# Notebook: a two-helix minibinder on Head-tail adaptor protein

A single arginine on a helix of the target stood out at this site: two neighboring acids on the binder both reached for it. Around it lay more positive charge, and beyond that a greasy patch on the target's strands. The target was Head-tail adaptor protein, which in phages helps join the head to the tail. Every structure and binding effect below is a computed prediction; nothing here was measured.

Target sequence: MGREADSASRLLAKNGELVTIQFPGSPSYDPVTGAAAAVQAATSVAANGYPAAYTSANIDGTVIRQNDIRLLLELISPRPIRGCLAVVDGVTYQVLDVQAIRKEAADVMFICQIRAS

Starting binder, 73 residues: SEEEEELEEEIELLREDIDVLEDLIEDLESRIKELDAQGKGKGRKLKEEYQSIIDFFREWKKEYKKELEKLEQ

That arginine is the target's R10, paired with the binder's E16 and D17. Helix 1 of the binder also set L24 against the target's I101, V108 and M109. Helix 2 brought F56, F57 and W60 to the strands, and E49 to the target's R70. Each step below tested swaps on the baseline, meaning the best design so far.

## Step 1: L24M/R31E

Binder L24 lay against the target's I101, V108 and M109. Binder R31 hydrogen-bonded to Q99 and to the backbone of A100. L24M/R31E was a predicted loss for binding, so the baseline stayed. M24 kept all three contacts, while E31 held nothing steadily. The lost arginine bonds are the likelier cost, though the swaps were not separated.

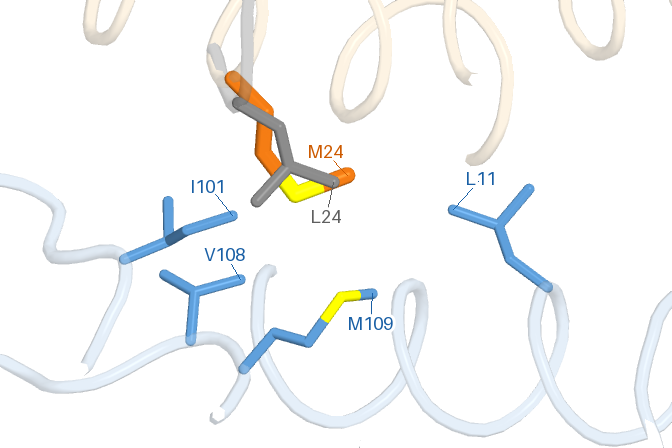
L24M, with the old side chain in gray, the new one in orange and target residues L11, I101, V108 and M109 in blue. Throughout, dashed lines are the polar contacts of just the one model drawn; the text goes by what most predictions agree on, which may be fewer bonds.

## Step 2: E16W/D17M/Y50N

E16 formed salt bridges with target R3 and R10. D17 bridged R10, hydrogen-bonded to S7 and touched L11. Binder Y50 hydrogen-bonded to Q99. E16W/D17M/Y50N: predicted binding deteriorated sharply versus the baseline, which stayed. The model could not place this variant reliably, so no new contacts can be read. Removing two acids that faced arginines is a plausible cause.

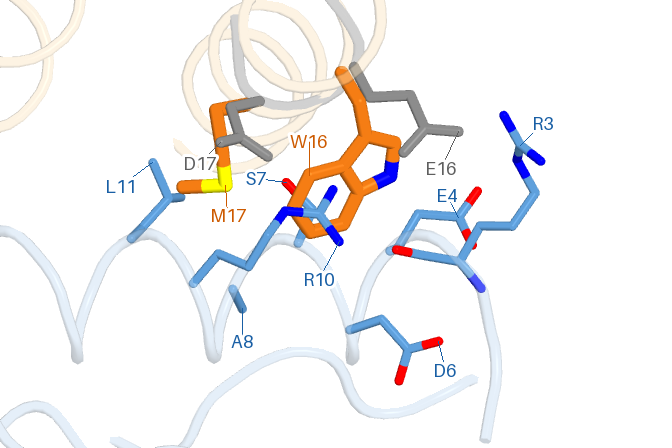
E16W and D17M laid onto the earlier design's pose, near target R3, S7, R10 and L11.

## Step 3: E16D/F57Y

E16 still bridged R3 and R10, and F57 sat against target L72, I101 and M109. Taken alone, the E16D/F57Y variant may well bind the target far less tightly than the baseline, which was kept. Again the placement was unreliable. D16 kept the charge on a shorter side chain, and Y57 would bring a polar hydroxyl to a greasy contact; either could be to blame.

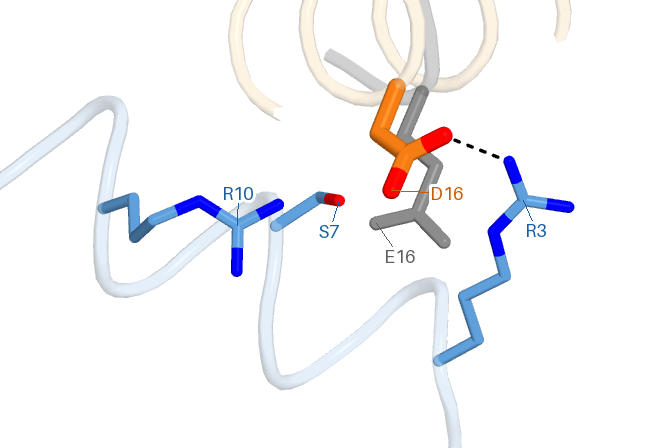
E16D beside target R3, S7 and R10.

## Step 4: L13Y/L28Y/Y64H

L13 only grazed R10, L28 touched I101, and Y64 lay on L11 and K14 while hydrogen-bonding to N15. The predicted grip of the L13Y/L28Y/Y64H variant on the target loosened, and the baseline stayed. Y13 now rested on R10 and Y28 kept I101, but H64 kept only L11. Losing the polar bond to N15 may have hurt, though three swaps moved together.

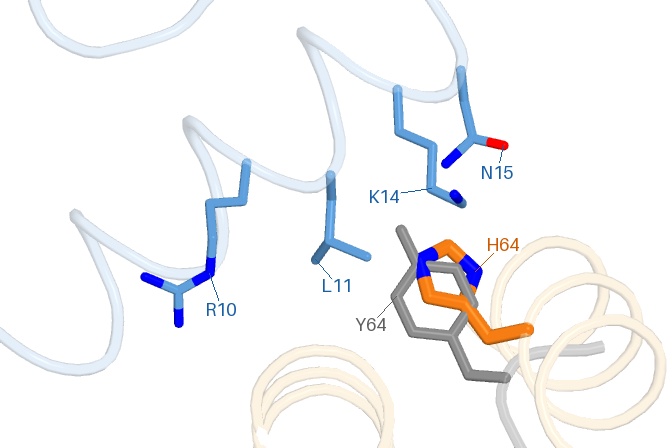
Y64H near target R10, L11, K14 and N15.

## Step 5: L13V/L24I/E49Y

L13 grazed R10, L24 covered I101, V108 and M109, and E49 touched Y54 and bridged R70. L13V/L24I/E49Y against the target: strongly unfavorable, by prediction. The baseline stayed. V13 rested on R10, I24 kept only I101, and Y49 kept Y54 but lost R70. An uncharged ring cannot replace that salt bridge, which may explain part of the drop.

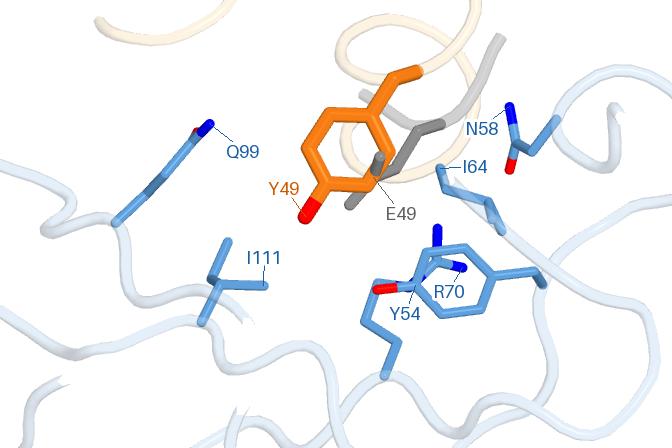
E49Y among target Y54, N58, R70, Q99 and I111.

## Step 6: S30E/W60F

S30 had no steady contact. W60 lay against target L12, N15 and Y50. S30E/W60F was a predicted gain for binding, and both swaps entered the baseline. E30 still touched nothing steadily; F60 kept N15 and Y50 and traded L12 for L11. Elsewhere, D23 left K103 and bridged R3, while E16 lost R10. A smaller ring may have fitted better, but the swaps were not tested apart.

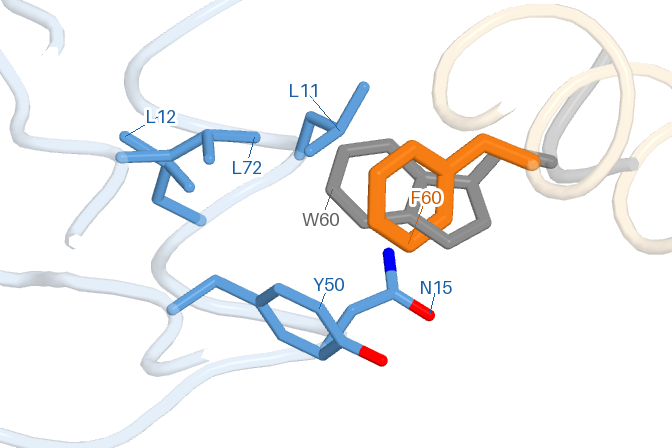
W60F near target L11, L12, N15, Y50 and L72.

## Step 7: D17T/L21I

D17 bridged R10 and both touched and hydrogen-bonded to S7; L21 lay on L11. D17T/L21I: predicted binding deteriorated sharply versus the baseline, which stayed. No dependable placement emerged. Threonine carries no charge to pair with R10, a likely part of the problem.

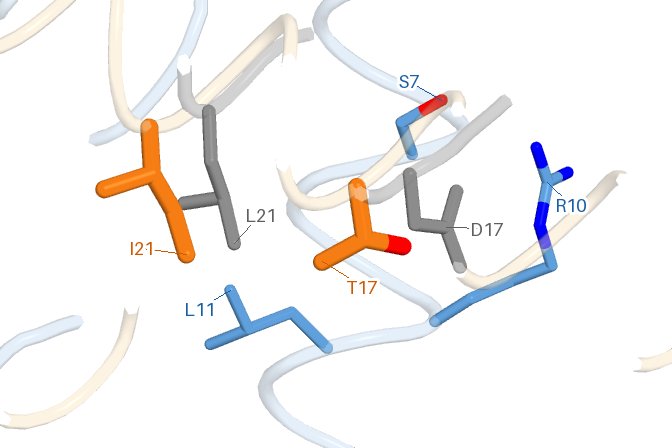
D17T and L21I near target S7, R10 and L11.

## Step 8: D19I/E48Q/E67A

D19 brushed R3, E48 brushed A57 and N58, and E67 bridged K14. Taken alone, the D19I/E48Q/E67A variant may well bind the target far less tightly than the baseline, which was kept. I19 and Q48 made the same light touches, while A67 reached nothing. The missing salt bridge to K14 is the clearest suspect, though D23 also lost R3.

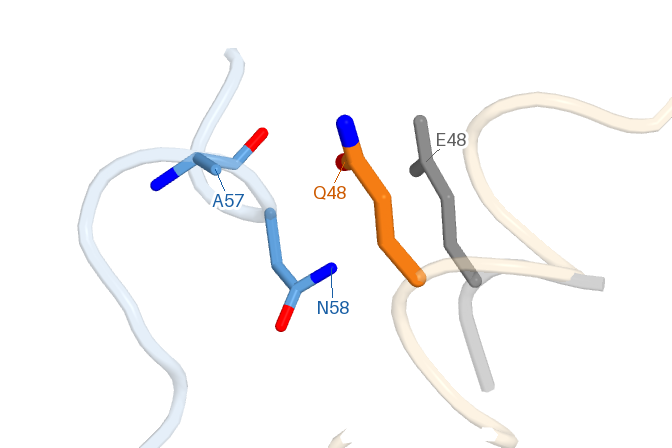
E48Q beside target A57 and N58.

## Step 9: D27Q/E67W

D27 grazed R102 and K103, and E67 bridged K14. The predicted grip of the D27Q/E67W variant on the target loosened greatly, and the baseline stayed. Q27 gained contact with R102 and a hydrogen bond to its backbone, yet W67 held nothing steadily. An uncharged indole cannot pair with K14, which may outweigh what Q27 gained.

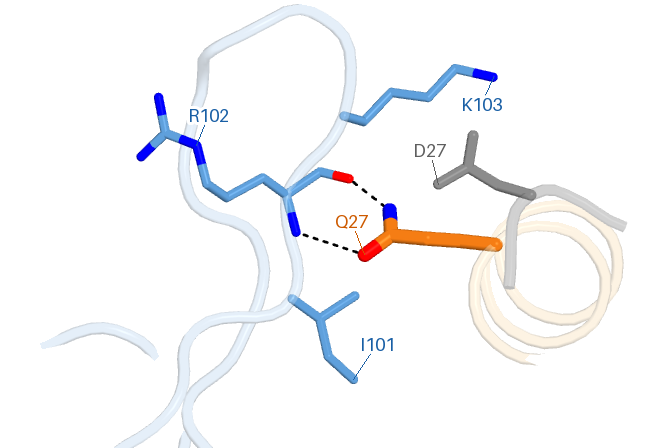
D27Q near target I101, R102 and K103.

## Step 10: D17L/F57S

D17 bridged R10 and bonded to S7; F57 now touched only M109. D17L/F57S against the target: strongly unfavorable, by prediction. The baseline stayed. The pose could not be trusted. L17 gives up the charge facing R10 and S57 gives up greasy surface, so both swaps are suspects.

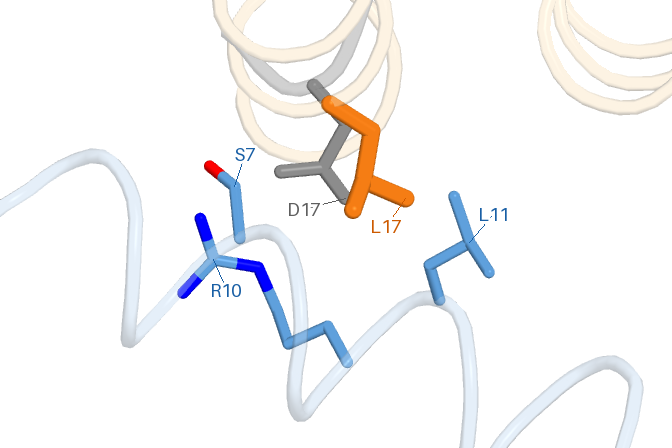
D17L laid onto the earlier design's pose, near target S7, R10 and L11.

## Step 11: L46K/E49N/Y64N

L46 brushed Q99, E49 bridged R70, and Y64 touched K14 and hydrogen-bonded to N15. L46K/E49N/Y64N was a predicted gain for binding, and all three swaps joined the baseline. K46 had no steady contact. N49 hydrogen-bonded to both R70 and Q99, and N64 to K14. Those polar bonds may have outweighed the lost salt bridges of E49 to R70 and K45 to D60, but credit cannot be divided.

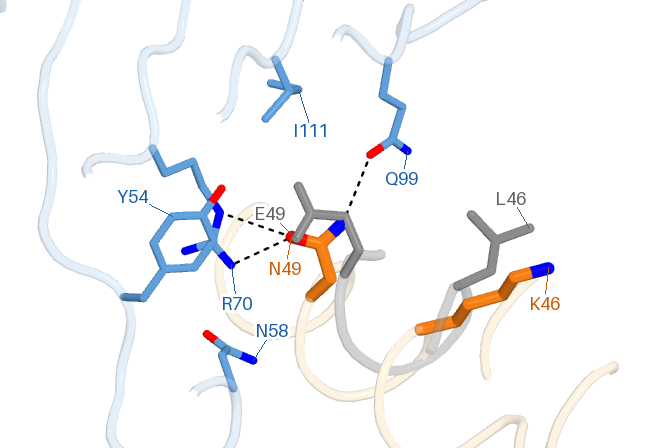
E49N and L46K near target Y54, N58, R70, Q99 and I111.

## Step 12: K45Q/E48D

K45 brushed A57 through D60, and E48 lay on A57. K45Q/E48D: predicted binding deteriorated versus the baseline, which stayed. Q45 reached I64 and Q113, and D48 reached N58, but the whole pose shifted. D17 lost L11, D27 lost its salt bridge to K103, and F56 lost A52. Those losses may have outweighed the new bonds.

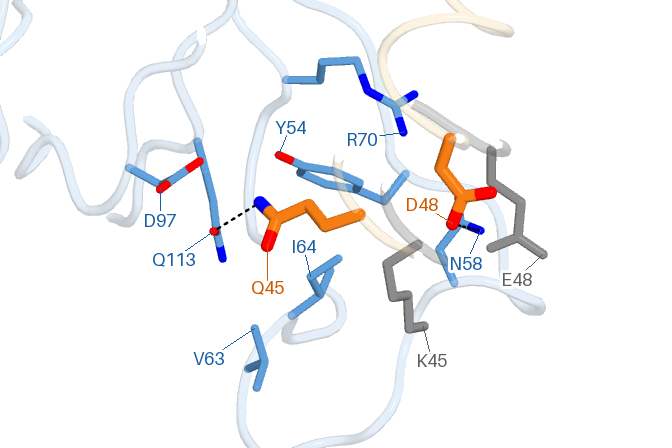
K45Q and E48D, with the old binder laid onto the new pose, near target N58, I64, D97 and Q113.

## Step 13: E48Y/Y50S

E48 lay on A57, and the binder's Y50 brushed Q99. Taken alone, the E48Y/Y50S variant may well bind the target far less tightly than the baseline, which was kept. With no reliable placement, the contacts do not explain the drop. Tyrosine's bulk at position 48 is one possibility.

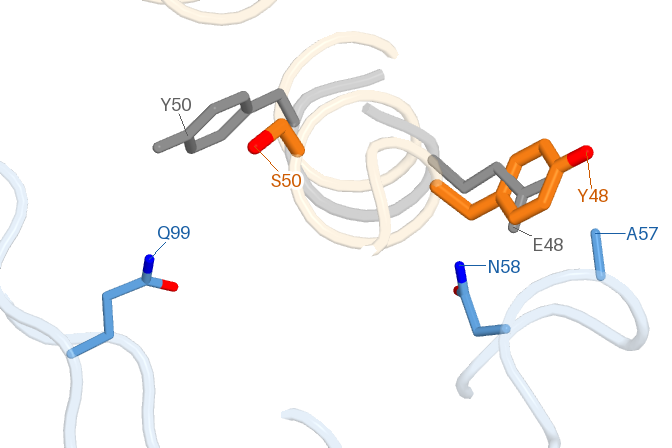
E48Y and Y50S near target A57, N58 and Q99.

## Step 14: D23S/D27N/F60Y

D23 and D27 both bridged K103, and F60 covered L11, L12, N15, Y50 and L72. The predicted grip of the D23S/D27N/F60Y variant on the target loosened, and the baseline stayed. S23 hydrogen-bonded to K103, N27 to the backbone of R102, and Y60 kept only L11 as the pose shifted. Losing two negative charges near K103 probably contributed.

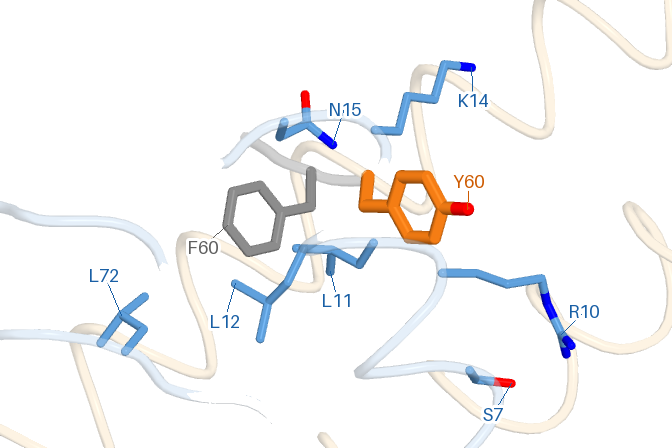
F60Y near target L11, L12, K14, N15 and L72.

## Step 15: L14V/D17N/F57L

L14 brushed target K14, D17 bridged R10 and bonded to S7, and F57 touched M109. L14V/D17N/F57L against the target: strongly unfavorable, by prediction. The baseline stayed, and no dependable pose appeared. Asparagine nearly matches aspartate in size but lacks its charge, so the lost pairing with R10 is a fair suspicion.

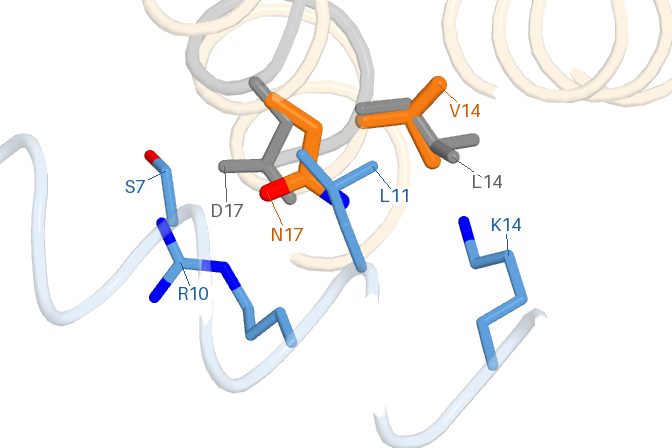
D17N and L14V laid onto the earlier design's pose, near target S7, R10, L11 and K14.

## Step 16: D17E/E67F

D17 bridged R10, bonded to S7 and touched L11; E67 bridged K14. D17E/E67F was a predicted loss for binding, and the baseline stayed. E17 kept R10 and added K14, but its hydrogen bond to S7 was gone. F67 held nothing steadily. The longer acid may fit S7 less well, or F67 may be the cost.

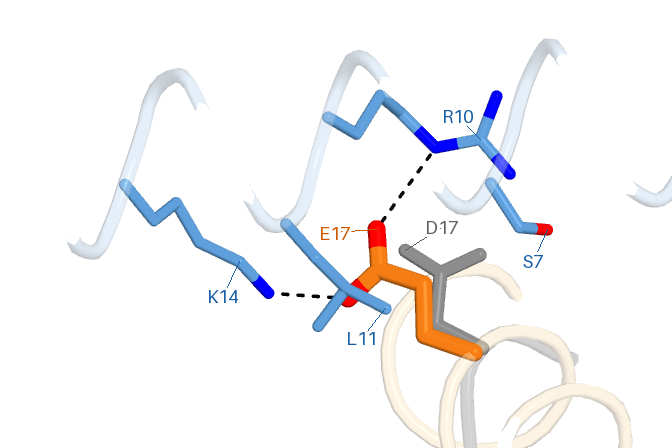
D17E near target S7, R10, L11 and K14.

## Step 17: L13M/F60S

L13 rested on R10, and F60 covered L11, L12, N15, Y50 and L72. L13M/F60S: predicted binding held steady versus the baseline, which was kept. M13 stayed on R10. S60 touched only L11 but hydrogen-bonded to N15, and the pose shifted. That polar bond may have offset the lost greasy contact.

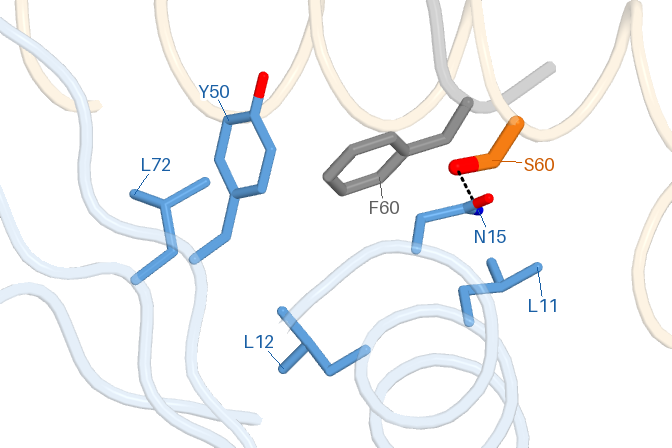
F60S near target L11, L12, N15, Y50 and L72.

## Step 18: K45Q/E48D/Y50N

This repeated step 12's pair and added Y50N. K45 and the binder's Y50 made only light touches, Y50's being to Q99, and E48 lay on A57. Taken alone, the K45Q/E48D/Y50N variant may well bind the target as tightly as the baseline, which was kept. Q45 bonded to D60, D48 only grazed A57 and N58, and N50 hydrogen-bonded to Q99. Since the pair without Y50N had fared worse, N50 seems to have helped in this setting, perhaps through that bond.

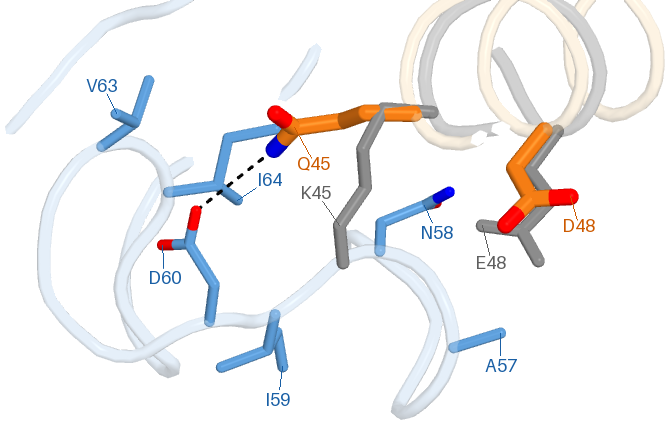
K45Q and E48D near target A57, N58, D60 and I64.

## Step 19: R44Y/E67S

R44 brushed A57, and E67 bridged K14. The predicted grip of the R44Y/E67S variant on the target loosened greatly, and the baseline stayed. Y44 brushed N58, S67 reached nothing steadily, and the pose shifted, costing D27 its bridge to K103. The missing charge opposite K14 is again a plausible cause.

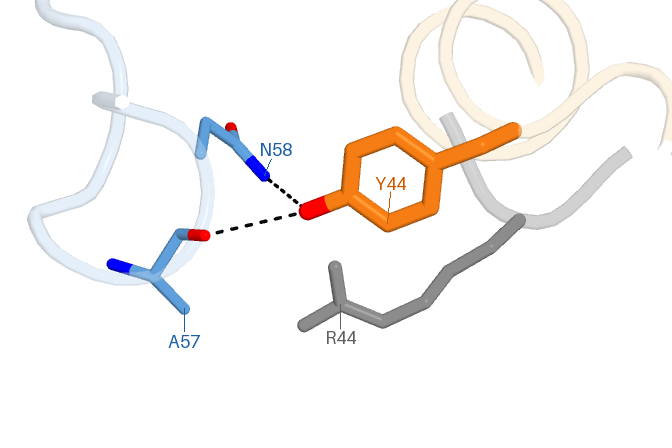
R44Y, with the old binder laid onto the new pose, near target A57 and N58.

## The final design

The best design was the baseline set at step 11. It carried S30E/L46K/E49N/W60F/Y64N and was predicted to bind far better than the start, with a confidently modelled interface.

Final sequence: SEEEEELEEEIELLREDIDVLEDLIEDLEERIKELDAQGKGKGRKKKENYQSIIDFFREFKKENKKELEKLEQ

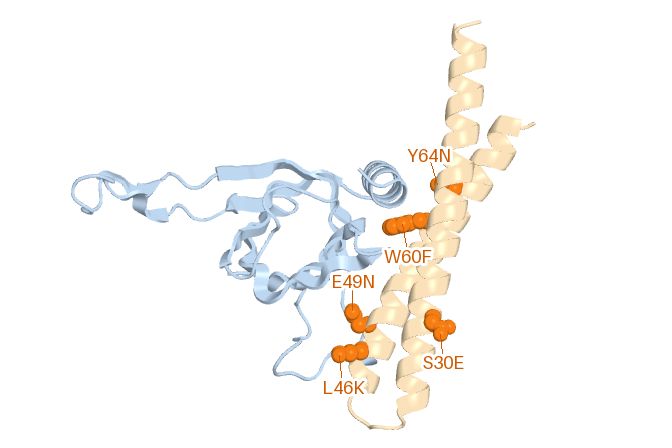
The whole final complex, target in pale blue and binder in pale orange, with side chains that differ from the start as orange spheres.

## What this target wants from a binder

The predictions favor acids opposite the target's basic helix. Position 17 is the most heavily tested: T, L, N and M all came with large predicted losses, and even E came with a plain one. Aspartate, which can serve both R10 and S7, looks best. E16 faces R3, and neither W nor D appeared in a successful variant. At position 67, an acid for K14 is favored; A, W, F and S all sat in losing variants. D23 and D27 are best kept as acids near K103. All these swaps had companions, so the evidence is consistent rather than isolated.

The strand patch favors greasy side chains. Phenylalanine at 57 is the safest choice, since Y, S and L each came with a large predicted loss. Leucine at 24 outdid the variants carrying M or I. Position 60 is more forgiving: F arrived with a gain, and S held level alongside L13M.

Near R70 and Q99, asparagine at 49 suits the polar surface, whereas tyrosine there lost R70. Asparagine at 64 can bond to K14, and at 50 it can bond to Q99, where it appeared to rescue K45Q/E48D.

Above all, avoid trading an acid that faces R10 or K14 for a neutral side chain, and be wary of swaps that shift the whole pose. New contacts alone did not guarantee a better prediction.